# Mutations in a minibinder against an Actinomycetes acyl dehydratase

Target, acyl dehydratase from Actinomycetes: MPDSTYDETNSVWHNTFLGRPLVVGETAERTRTITQDDVDAFAKASGDYNPLHFDDAFIEDSTMFEGRISHGGLIIGAISEVGAQDIPGPGSVFLSVNWRFVAPVYIPDEVVSRVEVLEVRHDKPIAKLKQTVTRSDGQVVLDGEVLTYMSPRKSLVAAAEAEKTS

Starting minibinder: DEAAKMIAEGLQPDLRSVGKAMKASLEAAGLEVLDQSSTVRRIEVEDGPEFDLNLSARVRKKKN

Backbone model:
């Protein structure tokens, strides 16, 4: 429900790229397949060549994993996509994150990334979001909370400054 | 235990990469990043270890 004290002309939300208030309880999700090609690219970018992501013999002989697993960074990327594209949307940036990794993602697999708005500040462009990533068998892989900053839209800031000087 | 240690060691560089991206994005949004902290912590639970990752930045608005 919108806040009855909300003022469209003076709200901190006028200066965000979303251009509207977030609503507590609002959700968004995206589906992404995590592949060996993604693992290869992430390793090249990060330097993380851990055999858990590449070496079937090592995994079988030395671990209890059922096969190759995704880098955690790819799972973080999947949940960050929802934040950047949907809620809070473009221009959003993390101020703080807590991510709890509770299960691996075996390669390849489809993951569903979901966010839910938990809290919205009305004095600053800051929101708290619940985040989950779930693999195709229904197992949660990542469970987290983030504080996100919704960066101001320059066009709205410029318009507001022009009004002050007229 | 060895597999859990290897997972934790892989999560450190992953979190470092996210931290770099976060700092760059905050600065592009007109904020100065004054300090940044990150941790990876192993949590023992009944069905094996879980990992708690925390990353935060202390910021202020950039001066003109």
């Amino acid at each position: 429900m919108p806040d009855s004290t909300y003022d469209e002309t003076n709200s901190v939300w006028h200066n965000t790229f979303l251009g509207r208030p977030l609503v507590v309880g609002e959700t968004a999700e995206r589906t992404r397949t995590i592949t060996q090609d993604d693992v290869d690219a992430f390793a090249k970018a990060s330097g993380d060549y851990n055999p858990l992501h590449f070496d079937d013999a090592f995994i079988e002989d030395s671990t209890m994993f059922e096969g190759r697993i995704s880098h955690g960074g790819l799972i973080i990327g999947a949940i960050s996509e929802v934040g950047a594209q949907d809620i809070p949307g473009p221009g959003s940036v993390f101020l703080s994150v807590n991510w709890r990794f509770v299960a691996p993602v075996y390669i390849p697999d489809e993951v569903v990334s979901r966010v839910e708005v938990l809290e919205v500040r009305h004095d600053k462009p800051i929101a708290k979001l619940k985040q989950t990533v779930t693999r195709s068998d229904g197992q949660v892989v990542l469970d987290g909370e983030v504080l996100t900053y919704m960066s101001p839209r320059k066009s709205l800031v410029a318009a507001a400054e022009a009004e002050k000087t007229s | 235990d060895e597999a859990a240690k290897m997972i934790a060691e892989g999560l450190q560089p992953d979190l470092r990469s996210v931290g770099k991206a976060m700092k760059a994005s905050l600065e592009a949004a007109g904020l100065e990043v004054l300090d940044q902290s990150s941790t990876v912590r192993r949590i023992e639970v009944e069905d094996g270890p879980e990992f708690d990752l925390n990353l935060s930045a202390r910021v202020r608005k950039k001066k003109n």

All structures and binding effects were computed rather than measured, and may be mistaken.

## L53V

In the starting design, the first template, binder Leu53 lay in the second strand, forming a backbone hydrogen bond with target Trp99 and packing against Trp99 and Phe101. The prediction for L53V was probably no real difference in affinity, and the template stood. Valine kept these contacts, suggesting that a smaller aliphatic group sufficed.

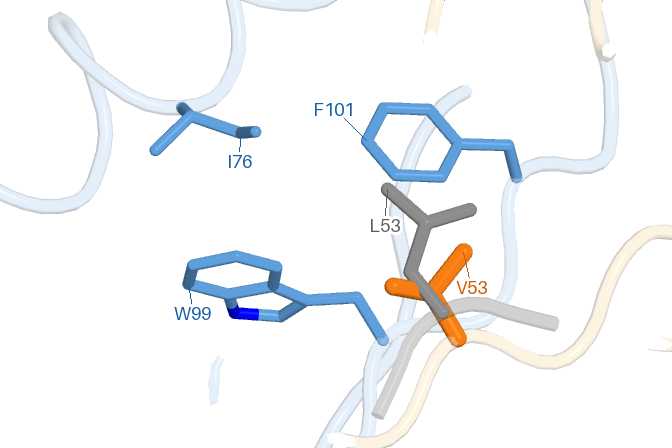
L53V near target Ile76, Trp99 and Phe101, with the old side chain gray, the new one orange and target residues blue. These views use one predicted model apiece and draw its polar contacts as dashes; only those that persist from model to model count as bonds in the text.

## E46P+E50Q

Binder Glu46, in a loop, had no stable target contact, while Glu50, in the second strand, lay against target Arg100 and Val102 and formed a salt bridge with Arg100. E46P+E50Q likely made a tighter binder in the models, and became the template. Gln50 kept the packing without the salt bridge, and Pro46 stayed off the target. Proline may have stiffened the loop, but neither mutation could be credited alone.

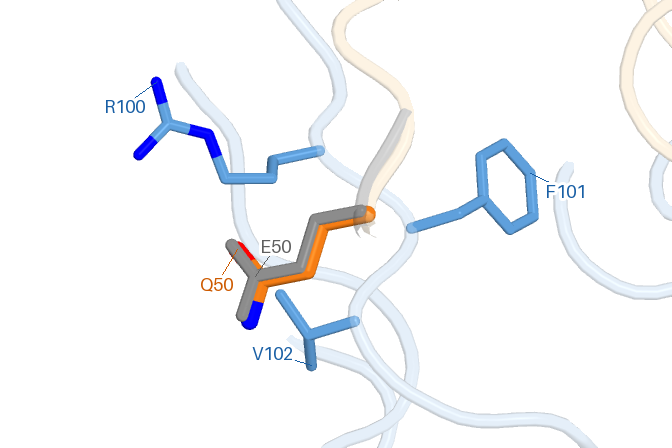
E50Q near target Arg100, Phe101 and Val102.

## L53W

This variant placed tryptophan where binder Leu53 met target Trp99 and Phe101. With L53W, predicted binding weakened, and leucine was retained. No reliable bound arrangement emerged. Since valine was tolerated, the bulky indole probably crowded the target's aromatic rings.

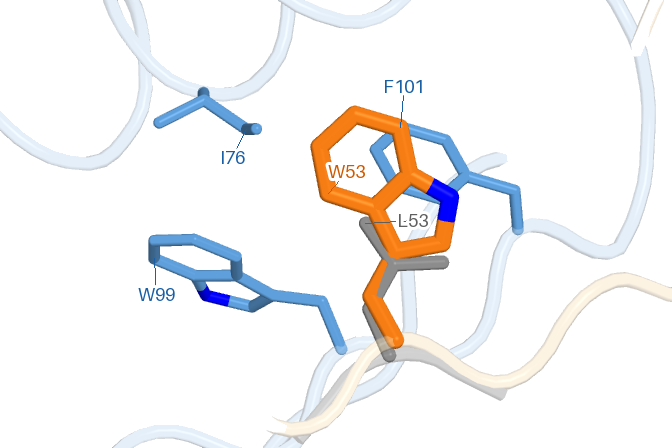
L53W near target Ile76, Trp99 and Phe101.

## Q50N

Binder Gln50 rested against target Arg100 and Val102. Once Q50N was in the sequence, computed affinity was much lower, and the mutation was dropped. The binder could not be placed with confidence. Asparagine is one methylene shorter than glutamine or glutamate, so reach may have mattered here.

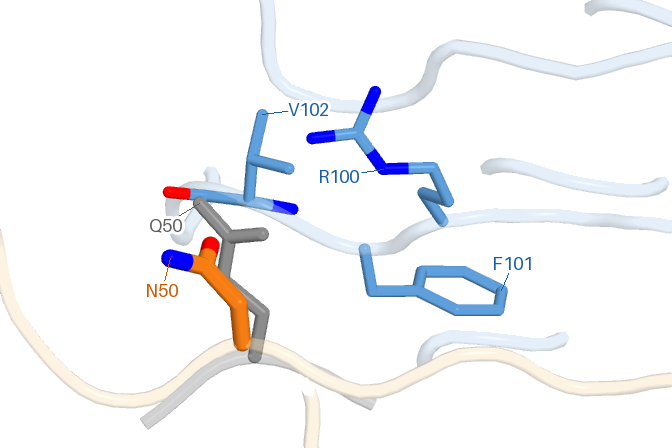
Q50N near target Arg100, Phe101 and Val102.

## F51E

Binder Phe51, in the second strand, shared a backbone hydrogen bond with target Phe101. When F51E was introduced, the predicted verdict was severe impairment, and phenylalanine stayed. The complex was too uncertain to assign contacts. Glutamate can make the same backbone bond, so losing the ring or adding a charge may have unsettled the strand.

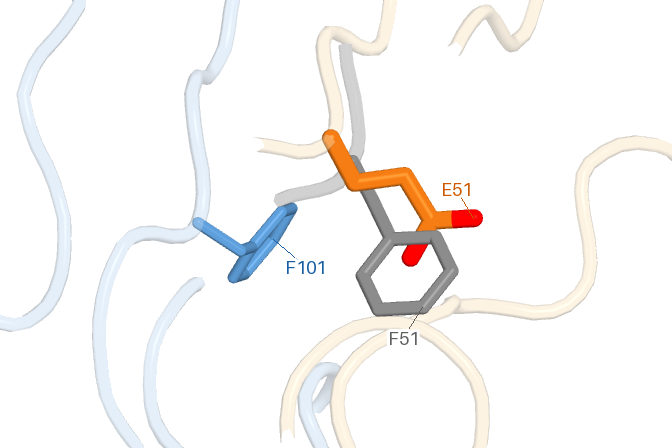
F51E near target Phe101.

## M6H+A57V

Binder Met6, in the first helix, packed against target Pro51, Leu52 and Phe58, and its backbone hydrogen-bonded to target Asn50. Binder Ala57, in the second strand, paired with the backbone of target Leu95. M6H+A57V was read as a probable large loss in affinity and was discarded. No dependable complex was obtained. Histidine may have suited the nonpolar patch poorly, or valine may have been too bulky; the effects were not separated.

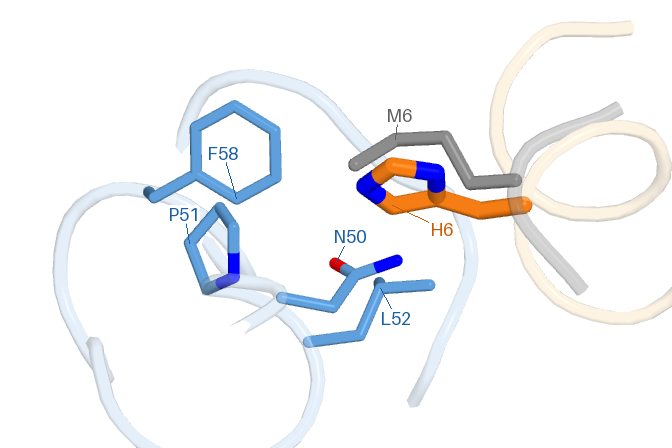
M6H near target Asn50, Pro51, Leu52 and Phe58.

## L31G

Binder Leu31, in the first strand, lay against target Tyr149. L31G was predicted to make a looser binder than the template and was not kept. Gly31 had no lasting target contact. Removing the side chain probably cost hydrophobic packing, and glycine may also have loosened the strand.

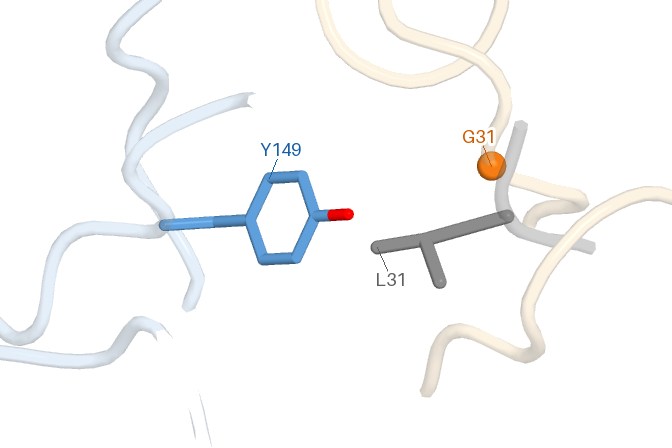
L31G near target Tyr149.

## A8Q

Binder Ala8, in the first helix, made no persistent contact with the target. With A8Q, modelled binding improved, and this variant became the template. Gln8 also stayed clear, but binder Ile7 gained packing against target Leu52, and binder Phe51 against target Phe101. The benefit was presumably indirect, perhaps a small shift in how the binder sat.

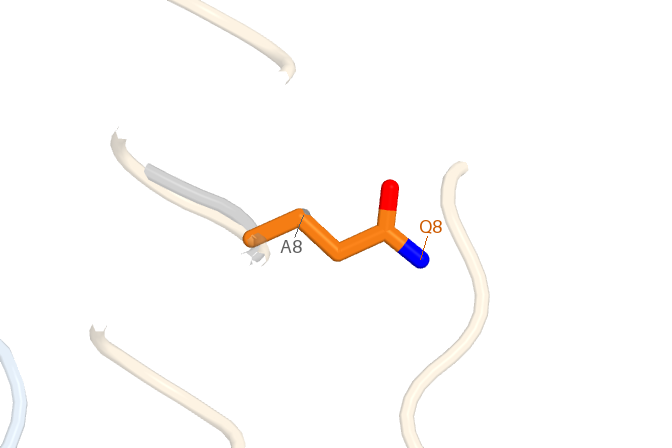
A8Q, with no target residue close enough to be drawn.

## F51Y

Binder Phe51 now both packed against target Phe101 and bonded to its backbone. With F51Y in the sequence, expected affinity was essentially unchanged, and the template stood. Tyrosine kept both interactions, although binder Ala3 lost contact with target Phe65. Unlike glutamate, it preserved the aromatic ring, which may explain the tolerance.

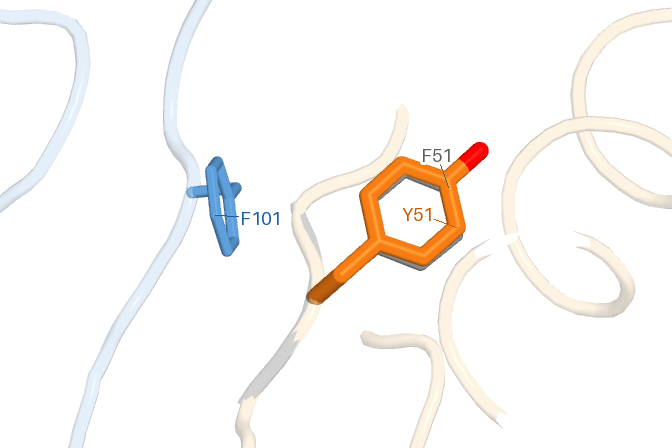
F51Y near target Phe101.

## L53H+N54Q

Binder Leu53 contacted target Trp99 and Phe101, and its strand neighbour Asn54 hydrogen-bonded to target Asn98. On introducing L53H+N54Q, the computed verdict was marked impairment, and neither was kept. The binding geometry was uncertain. A polar ring at 53 may have fitted poorly where leucine and valine served, but the longer amide at 54 could also have been responsible.

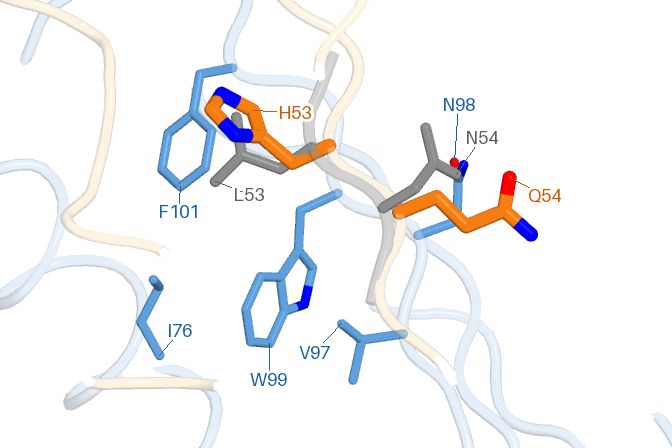
L53H+N54Q near target Ile76, Val97, Asn98, Trp99 and Phe101.

## P13S

Binder Pro13, within the first helix, had no steady contact with the target. The prediction for P13S was a probable gain in affinity, and it joined the template. Ser13 made no stable contact either. Binder Ala3 exchanged target Phe65 for Leu52, binder Met6 lost its hydrogen bond to target Asn50, and binder Asp14 lost its packing against target Phe42. These shifts did not explain the gain. Serine restores the backbone NH that proline lacks, which may have relaxed the helix.

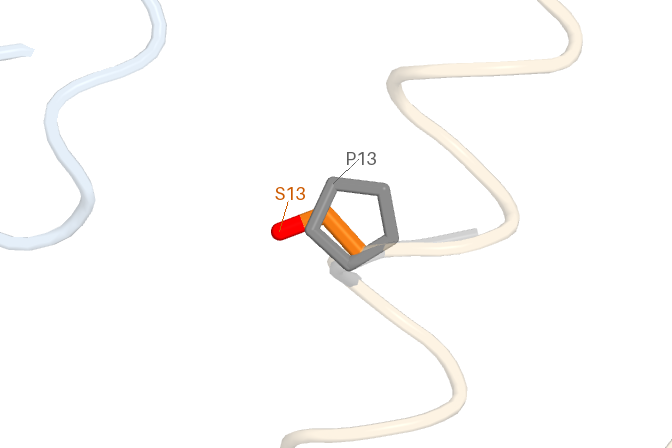
P13S, with no target residue close enough to be drawn.

## T39S+E44P

Binder Thr39 and Glu44, both in the first strand, lacked stable target contacts. T39S+E44P left the modelled binder neither tighter nor looser, and was not carried forward. The new residues also stayed off the interface, which probably accounted for the result.

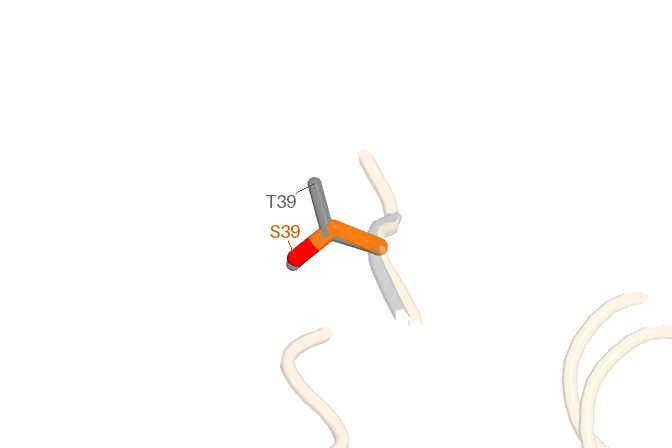
T39S, with no target residue close enough to be drawn.

## F51L+D52H

Binder Phe51 paired with the backbone of target Phe101, while binder Asp52 only grazed target Trp99 and Arg100. With F51L+D52H, predicted binding weakened sharply, and the template stood. Leu51 kept the backbone bond, and His52 packed against target Arg100. Binder Asn54 moved its hydrogen bond from target Asn98 to the backbone of Val97, binder Val18 lost target Trp99, and binder Asp14 came near the like-charged target Asp48. A need for an aromatic residue at 51 would fit the glutamate and tyrosine variants too, but D52H could have contributed.

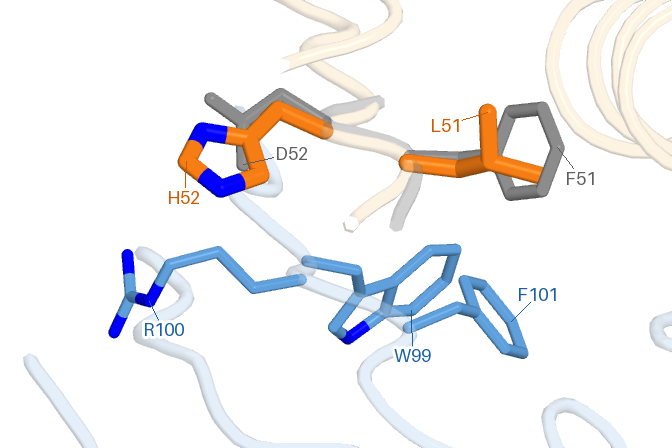
F51L+D52H near target Trp99, Arg100 and Phe101.

## D47E+K61P

Binder Asp47, in a loop, just brushed target Met64, and Lys61, late in the second strand, had no steady contact. Once D47E+K61P was in place, computed affinity was about the same, and the pair was not adopted. Neither new residue engaged the target consistently, suggesting that both positions were peripheral.

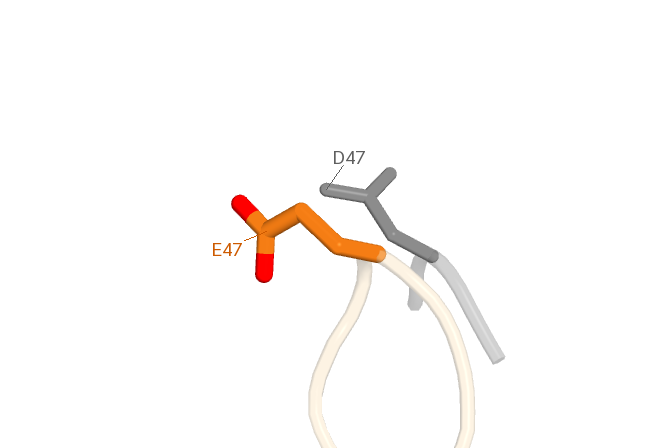
D47E, with no target residue close enough to be drawn.

## I7Y

Binder Ile7, in the first helix, packed against target Leu52, Phe65 and Ile69. When I7Y was introduced, the predicted verdict was no appreciable change, and isoleucine stayed. Tyr7 retained only Ile69, and binder Ala3 and Met6 also lost target Leu52. However, binder Ala3, Met6 and Asp14 regained their contacts with target Phe65, Asn50 and Phe42, respectively, so losses and gains may have balanced.

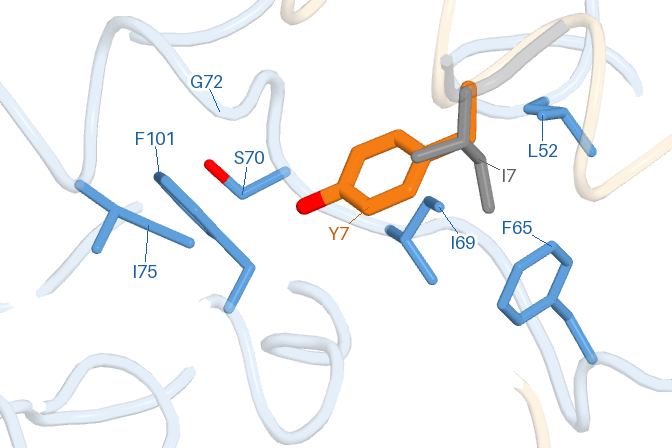
I7Y near target Leu52, Phe65, Ile69, Ser70, Gly72, Ile75 and Phe101.

## D14N

Binder Asp14, in the first helix, lay against target Gly73 and hydrogen-bonded to its backbone. The computed reading for D14N was probably no real difference in affinity, and aspartate was retained. Asn14 kept both interactions, while binder Ala3 lost target Leu52. Hydrogen bonding thus seemed to matter more than charge here.

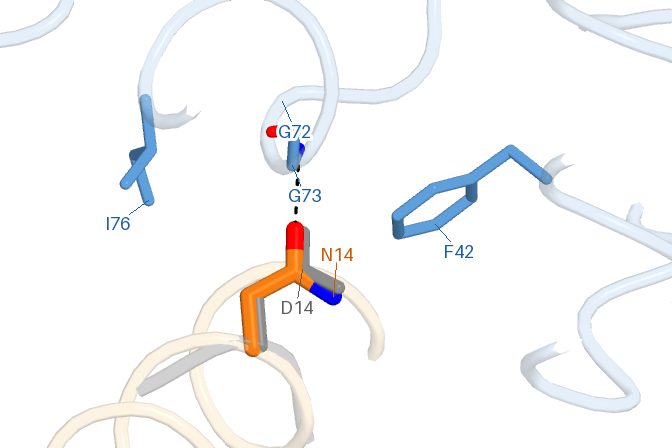
D14N near target Phe42, Gly72, Gly73 and Ile76.

## Final design

The best design combined A8Q+P13S+E46P+E50Q and was predicted to bind far better than the start. Its interface was modelled with confidence and included a hydrogen bond from binder Gln50 to target Arg100.

Final minibinder: DEAAKMIQEGLQSDLRSVGKAMKASLEAAGLEVLDQSSTVRRIEVPDGPQFDLNLSARVRKKKN

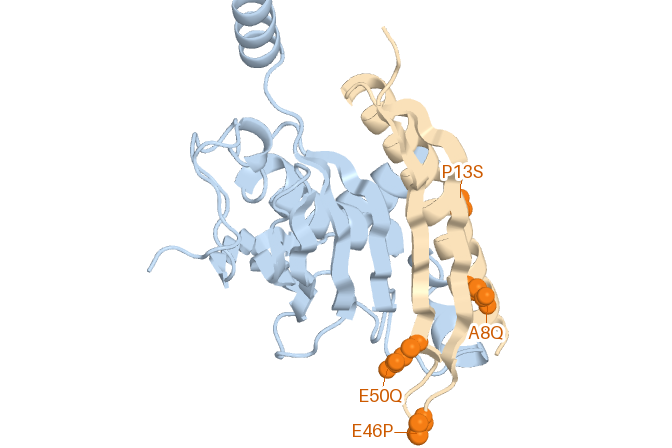
The final complex, with the target pale blue, the binder pale orange and side chains that differ from the start as orange spheres.

## What the predictions favored

The predictions favored a binder strand whose residues 51, 53, 55 and 57 paired with the backbone of target Phe101, Trp99, Val97 and Leu95. The preferred side chains were glutamine at 50, an aromatic at 51, and leucine or valine at 53. Asn54, which bonded to target Asn98, was never varied alone.

The binder's first helix supplied mostly nonpolar packing: Met6 and Ile7 around target Leu52, Leu11 on Phe101, Leu15 and Val18 on Trp99, and Met22 and Leu26 on the Val93–Leu95 stretch. Binder position 7 tolerated tyrosine, position 14 took aspartate or asparagine against target Gly73, and Leu31 covered target Tyr149. Glutamine at 8 and serine in place of proline at 13 improved predicted binding without contacting the target directly.

The models argued against glycine at binder position 31, asparagine at 50, glutamate at 51 and tryptophan at 53. They also disfavored M6H+A57V, L53H+N54Q and F51L+D52H, although only as pairs.